Redesigning a minibinder for a SnoaL-like protein

The target is a SnoaL-like protein from Chitinophagaceae.

Target sequence: MSKDPMQLKSFFERYAVLSSGGPLPELADCYAESFIVAGPEGNAAFRNDDAFARWLEQVAVKNREYGLRVMEVVGINELPLNDLYTGAIVTWGAQFEKTGAEQIRFKITYFLSLLDDKPKIIMYISDQSQEALMKSKGLL

Starting binder: RELEYEDLTPKEKEMLEEMMAAGEFPLLMPANPAFRAGLLLAARDPDENNPYYIWLRAYQVYVQRRRRRR

Predicted structure:
Amino acid sequence: MSKDPMQLKSFFERYAVLSSGGPLPELADCYAESFIVAGPEGNAAFRNDDAFARWLEQVAVKNREYGLRVMEVVGINELPLNDLYTGAIVTWGAQFEKTGAEQIRFKITYFLSLLDDKPKIIMYISDQSQEALMKSKGLL
Amino acid sequence: RELEYEDLTPKEKEMLEEMMAAGEFPLLMPANPAFRAGLLLAARDPDENNPYYIWLRAYQVYVQRRRRRR
């Protein structure tokens, strides 16, 4: 497992910067060649291809238009597996122009491959807070 | 209790049609942490002209349709 706990922190802090409007090819490089997205809404497998890159571009445009200022890693709880793979429960904090100093906080569980020199996301699992939010606003 | 297609505005129906045509790609949108944060913020301040809110309502129906097809 991680002999350098700073490797996970460094990865997610860089991922946060990239998710805040950094260079899209570098953001795409945080994902493995194939990966799984899962949550209460279902799951699917995707490839890190041109369609994924176009999706990242669309998301970046929408986030900028909505006034995203910064994504912050509030905390990381490691879910160790072995020397080649690890999990991480990341607590995110996001600030938008309209929220001022208030952070929107939520958790996402990631699984990372450590087979290469740098970590790659192989699976993303959303937490239940998205479903709970939808229920509280009458969307469910 | 569940949001139905008939509850959607014309813009939300249009968004849903785009989602259905995009296959599984709508599941990726909440995977981007910044986009997920935007959805959470939009849910706190419902606005029929807010693209995130439009997306969120269409997405609810999209998810329901995927579940029904299983």

All structures and binding effects described here come from computation, not from measurement.

1. What do Pro33Phe, Leu41Glu and Tyr52Phe do to the starting binder? Pro33 sits among the target's Tyr15, Met71, Trp92 and Phe106, Leu41 meets Tyr66, Phe96, Lys98 and Thr99, and Tyr52 hydrogen-bonds to Lys62 and Asn63. Result: The round is predicted to weaken binding greatly, so the starting design remains the baseline. No reliable bound arrangement emerges. Crowding at 33, a charge in greasy surroundings at 41 and the missing hydroxyl at 52 could each contribute.

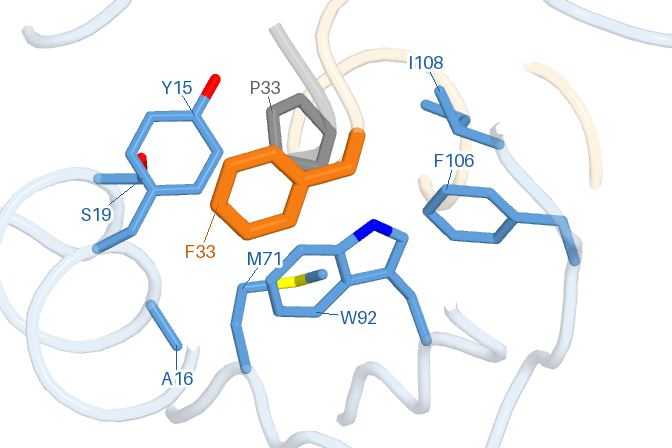
Pro33Phe near target Tyr15, Trp92 and Phe106, with the old side chain gray, the new one orange and target residues blue. Here and below, any dashes link polar atoms that lie close in one sampled model; the text follows the consensus of the predictions, so the two can differ.

2. How does the binder respond to Glu24Asn, Leu27Glu and Gln60Arg? Glu24 rests on the target's Ala44 and Phe46, Leu27 grazes the area around Glu41, and Gln60 touches Met134 and Leu140. Result: These replacements are expected to reduce affinity and are dropped. Neither Asn24 nor Glu27 holds a lasting contact, and Arg60 only brushes Leu140. Those losses may matter, as may repulsion between Glu27 and target Glu41.

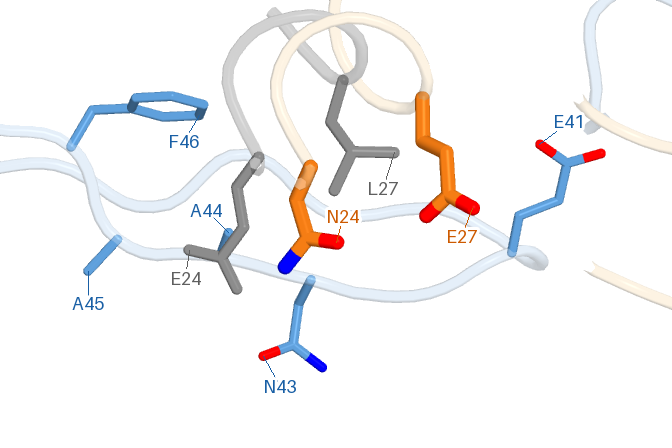
Glu24Asn and Leu27Glu beside target Glu41, Ala44 and Phe46.

3. What happens with Ala31Gly, Phe35Gln and Tyr52Asn? Binder Ala31 touches target Val37 and Tyr124, Phe35 lies against Val59 and Lys62, and Tyr52 leans on Tyr66 while hydrogen-bonding to Lys62 and Asn63. Result: The set is predicted to strengthen binding and becomes the baseline. The Gly31 backbone hydrogen-bonds to target Tyr110, and the backbone bond to target Tyr124 passes from binder Pro30 to Leu28. Gln35 stays on Val59 and Asn52 on Tyr66. Smaller side chains may let the binder settle more comfortably, though this round cannot separate their effects.

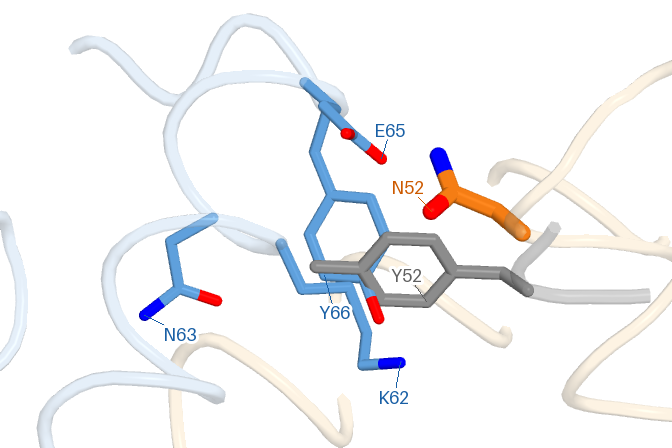
Tyr52Asn with target Lys62, Asn63 and Tyr66.

4. Where do Leu28Ile, Arg36Ser and Leu39Tyr lead? Binder Leu28 nestles among target Phe35, Phe46, Phe52 and Trp55. Arg36 touches target Phe106 and Leu133 and hydrogen-bonds to Gln128 and Gln130, while Leu39 makes only glancing contacts. Result: The combination is predicted to be harmful, and the baseline stands. Ile28 loses Phe35 and Trp55, Ser36 keeps only Phe106, and Tyr39 remains peripheral. Isoleucine and serine suit helices less well than the residues they replace, which may be part of the cost.

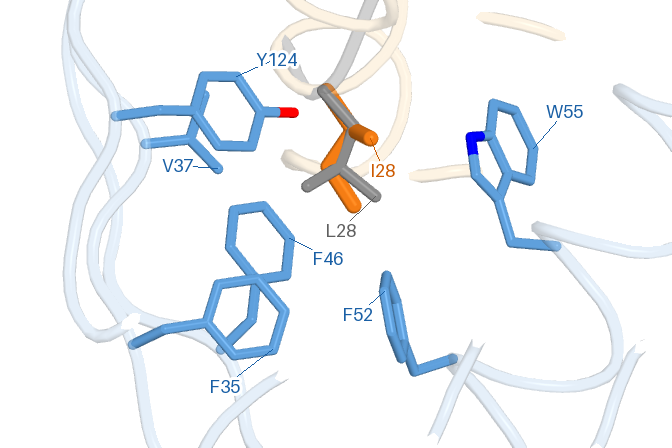
Leu28Ile among target Phe35, Phe46, Phe52 and Trp55.

5. What does Leu56Ala do alone? This leucine, in the binder's fourth helix, rests against target Met134. Result: Alanine here is expected to reduce affinity sharply, so leucine stays. Ala56 touches target Leu139 instead and the binder shifts, with distant Glu24 losing target Ala44. The leucine's bulk probably braces the helix and helps set the whole binder's orientation.

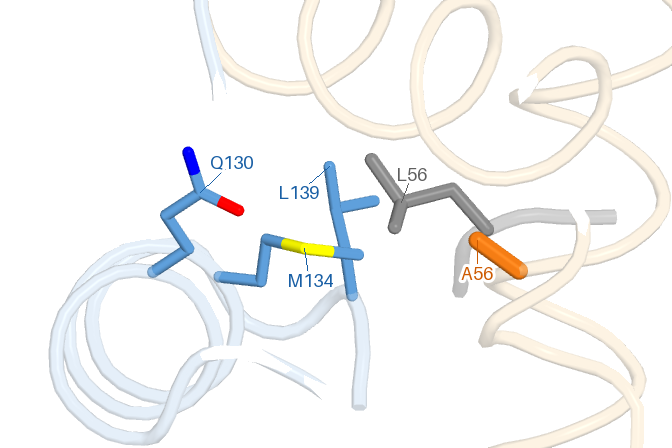
Leu56Ala near target Gln130, Met134 and Leu139.

6. How do Arg36Lys, Leu40Arg and Arg70Ala fare? Binder Arg36 hydrogen-bonds to target Gln128 and Gln130, and Leu40 contacts Ile104, Leu133, Met134, Lys137 and Leu139. Arg70, at the binder's tip, has no consistent partner. Result: They are predicted to be very harmful and are discarded. The variant cannot be placed on the target with confidence. A charge in Leu40's largely hydrophobic patch is a plausible cause, although that replacement is not tested alone.

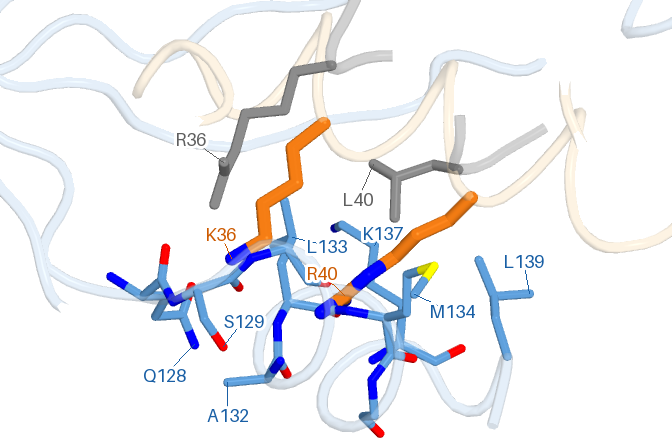
Leu40Arg and Arg36Lys laid onto the earlier design's pose, near target Gln128, Gln130, Leu133 and Met134.

7. What follows from Ala22Ser, Leu28Ala and Arg36Ala? Binder Ala22 has no regular contact, Leu28 occupies the aromatic patch around target Phe46, and Arg36 reaches from target Phe106 to Gln130. Result: The trio is expected to enhance affinity and is carried forward. Ser22 grazes target Trp55, Ala28 touches Val37 and Phe46 while keeping its backbone bond to Tyr124, and Ala36 retains Phe106. Binder Met29 also regains target Trp55 and Val59. Compact, helix-friendly alanines may improve the overall fit enough to outweigh the lost contacts.

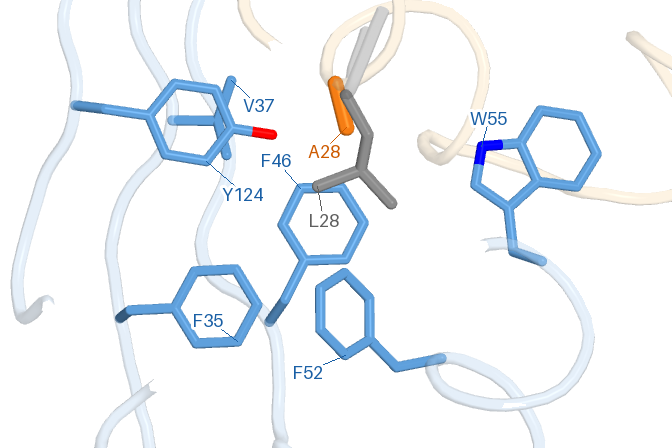
Leu28Ala with target Val37, Phe46 and Tyr124.

8. What is the effect of Phe25Gln, Leu27Arg and Arg44Glu? Binder Phe25 lies against target Phe46, Ala51, Phe52 and Trp55, Leu27 touches Gly42, and Arg44 forms a salt bridge with Glu102. Result: Binding is predicted to weaken greatly, and none is kept. Gln25 only skims Phe46 and Arg27 hardly reaches Trp55, while Glu44 pairs with target Lys137. The backbone bond from binder Ala28 to target Tyr124 also disappears. The new salt bridge probably cannot make up for the lost aromatic packing.

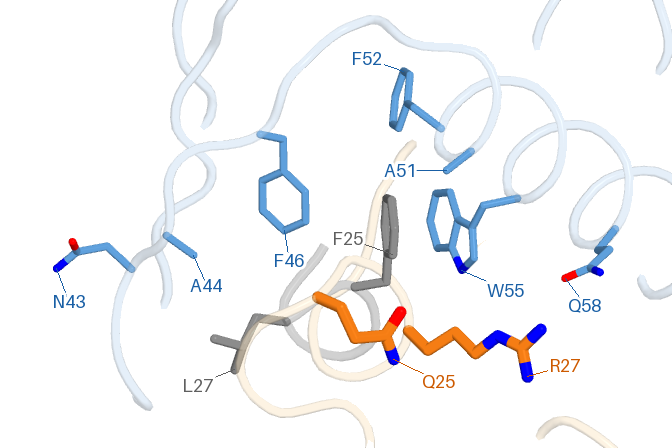
Phe25Gln and Leu27Arg near target Phe46, Phe52 and Trp55.

9. How about Leu3Phe, Leu39Pro and Tyr53His? Binder Leu3 touches target Leu140, Leu39 lightly meets Gln130 and Leu133, and Tyr53 brushes Met134 and Leu139. Result: This round is predicted to be severely harmful, leaving the baseline unchanged. There is no trustworthy model of the complex to inspect. Proline lacks the backbone hydrogen that a helix needs, so Pro39 may distort the binder's third helix.

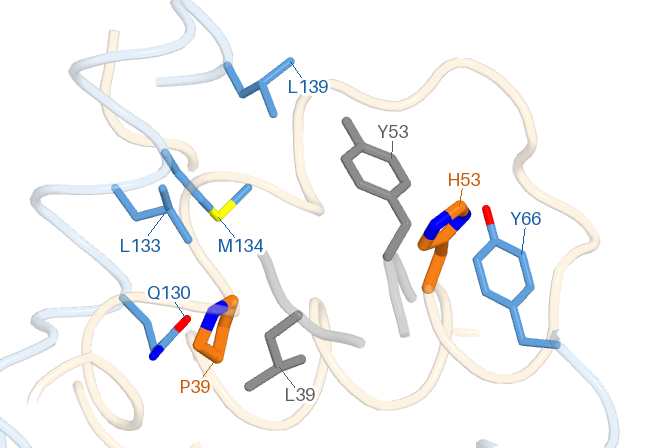
Leu39Pro and Tyr53His laid onto the earlier design's pose, near target Gln130, Leu133, Met134 and Leu139.

10. What comes of combining Gly38Ser, Arg44Glu and Leu56Ala? Binder Gly38 lies just within reach of target Asn63 and Phe96, Arg44 pairs with Glu102, and Leu56 contacts Gln130 and Met134. Result: The replacements are expected to reduce affinity steeply and are set aside. The binder's position is again uncertain. Leu56Ala was already predicted to be costly alone, and reversing the charge beside Glu102 may add to the damage.

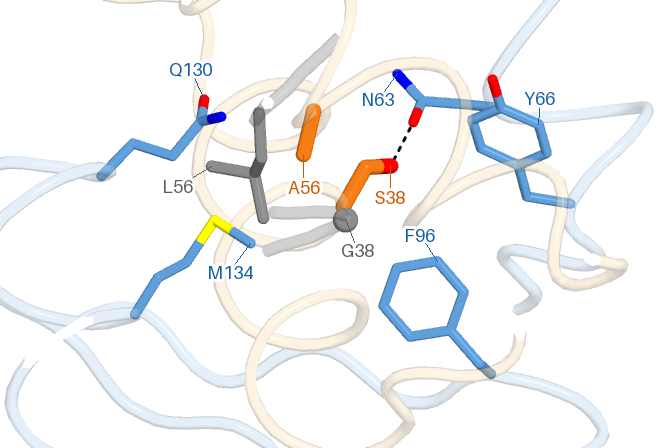
Leu56Ala and Gly38Ser with target Asn63, Phe96, Gln130 and Met134.

11. What does Asn32Asp change? Asn32 links the binder's second and third helices, lightly touching target Tyr31, Leu56, Val59, Ile108 and Tyr124. Result: Aspartate is predicted to weaken binding, so asparagine remains. Asp32 contacts target Trp55, while binder Leu27 loses target Gly42. The two side chains are similar in shape, which suggests that a negative charge is unwelcome in these mostly nonpolar surroundings.

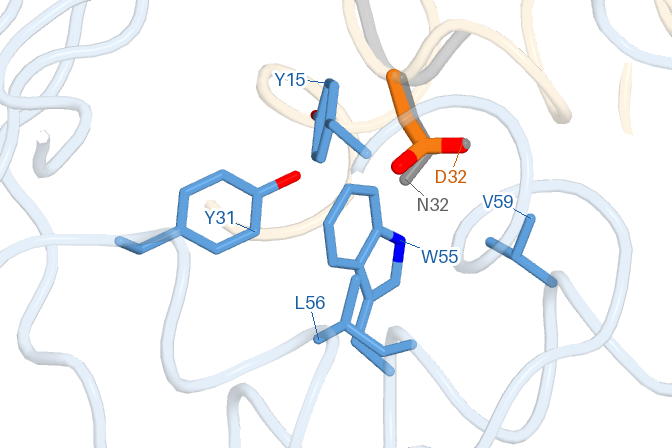
Asn32Asp near target Tyr31, Trp55, Leu56 and Val59.

12. What happens when Gly31Ala restores the starting residue? Binder Gly31 now makes only faint contact with target Ile108, Tyr110, Tyr124 and Ser126. Result: The reversal is predicted to be harmful, and glycine is retained. Ala31 presses against Tyr124, but binder Ala28 loses target Val37 and Pro33 loses Ile108. Even a methyl group may hold this stretch away from the target's sheet, suggesting that glycine contributed in round 3.

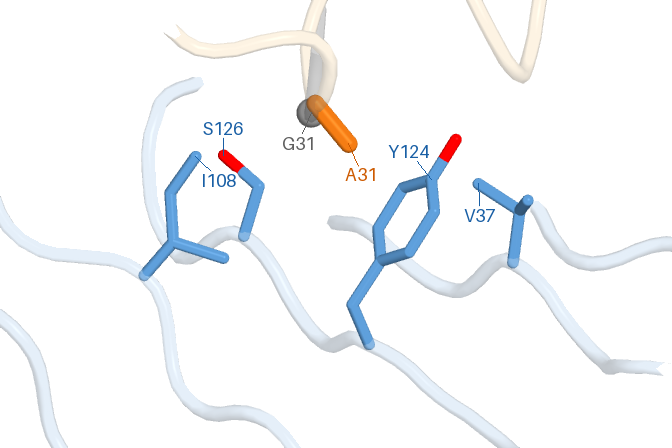
Gly31Ala beside target Val37, Ile108, Tyr124 and Ser126.

13. How does Pro30Ala play out? Pro30, in the binder's second helix, rests on target Gln130. Result: This single replacement is predicted to strengthen binding greatly and joins the baseline. Ala30 itself scarcely touches Gln130. The gains lie elsewhere, as binder Met15 and Ser22 settle against target Trp55 and Met29 reaches Phe52. Removing the proline probably lets the helix adopt a shape that presents its neighbors better.

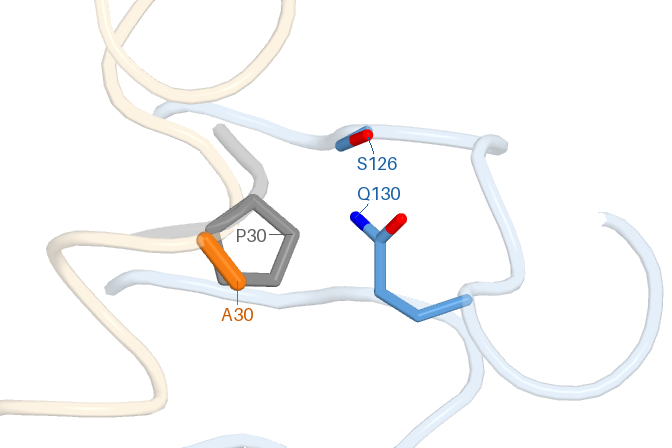
Pro30Ala with target Ser126 and Gln130.

14. What do Met15Ile, Glu24Phe and Gln35Trp bring? Binder Met15 touches target Trp55, Glu24 lies on Ala44 and Phe46, and Gln35 contacts Val59 while hydrogen-bonding to Lys62 and Asn63. Result: A large reduction in affinity is expected, so the baseline holds. Ile15 leaves the target, Phe24 meets Glu41 instead, and Trp35 keeps Val59 without the hydrogen bonds. Binder Phe25 also loses target Phe46 and Ala51, so the added bulk may disrupt a fit that was already snug.

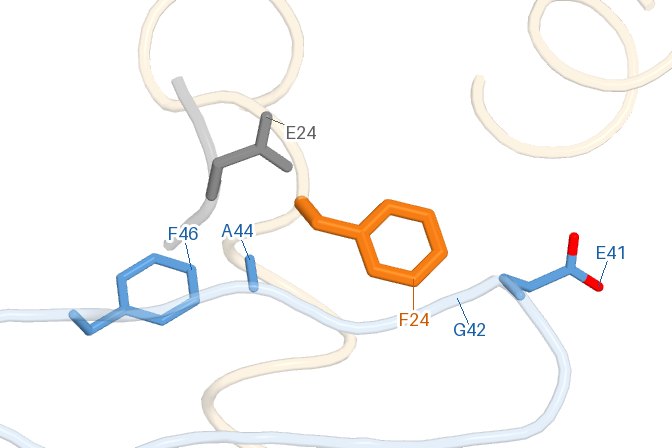
Glu24Phe near target Glu41, Ala44 and Phe46.

15. Where do Phe25Tyr, Ala28Pro and Arg67Tyr leave the design? Binder Phe25 sits in the target's aromatic patch, Ala28 touches target Val37 and Phe46 and bonds through its backbone to Tyr124, and Arg67 grazes Glu131. Result: Together they are predicted to be highly harmful and are not adopted. Neither tyrosine holds a stable contact, and Pro28 lies against target Gln130, away from its former partners. Proline may deform the helix, or the hydroxyl at 25 may fit poorly.

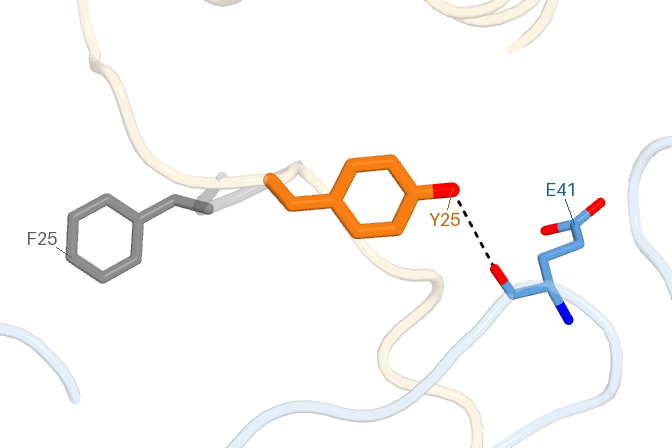
Phe25Tyr near target Glu41, with the old binder laid onto the new pose.

16. What difference does Gln35Ser make? Binder Gln35 lies against target Val59 and hydrogen-bonds to Lys62 and Asn63. Result: Serine is expected to reduce affinity, so glutamine stays. Ser35 only brushes Val59 and Asn63, and binder Met15 and Ser22 lose target Trp55. Serine is polar too, but is probably too short to make the same hydrogen bonds.

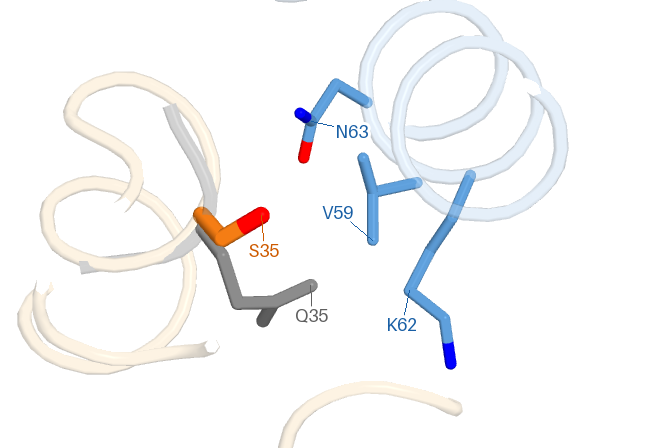
Gln35Ser with target Val59, Lys62 and Asn63.

The best design is the baseline from round 13, which is predicted to bind far more strongly than the start and has a confidently modelled interface. It carries Ala22Ser, Leu28Ala, Pro30Ala, Ala31Gly, Phe35Gln, Arg36Ala and Tyr52Asn.

Final binder: RELEYEDLTPKEKEMLEEMMASGEFPLAMAGNPAQAAGLLLAARDPDENNPNYIWLRAYQVYVQRRRRRR

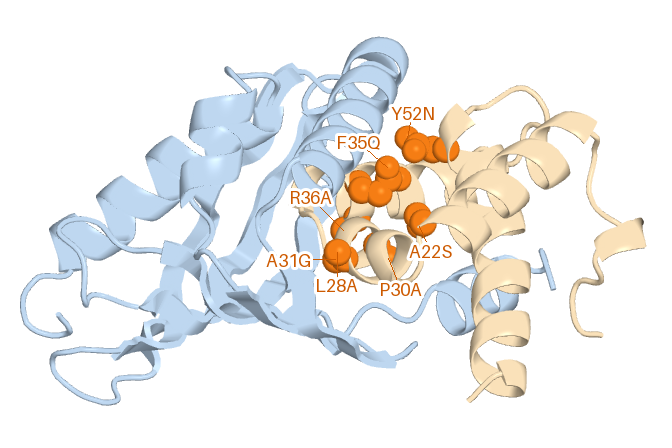
The whole final complex, with the target pale blue, the binder pale orange and side chains that differ from the start as orange spheres.

For this target, the predictions favor a binder whose second and third helices carry a largely hydrophobic interface. Binder Phe25 and Met29 cover the patch formed by target Phe46, Phe52 and Trp55. Binder Pro33, Ala37, Leu40 and Leu41 line the sheet around target Trp92, Phe96, Ile104 and Phe106. On the fourth helix, position 56 appears to need leucine's bulk against target Met134.

Between these anchors, the models prefer small residues: alanine at 30 and glycine at 31, each tested alone, and alanines at 28 and 36, supported only as part of a group. Polar partners complete the fit. Binder Gln35 and Asn52 hydrogen-bond to target Lys62 and Asn63, while binder Arg44 and Asp45 pair with target Glu102 and Lys98, respectively.

The predictions argue against a negative charge at binder position 32, serine at 35 and alanine at 56. Less certainly, because these came in combinations, they disfavor charges at 40 and 41, charge reversal at 44, new prolines at 28 and 39, bulky aromatics at 24 and 35, and giving up Phe25.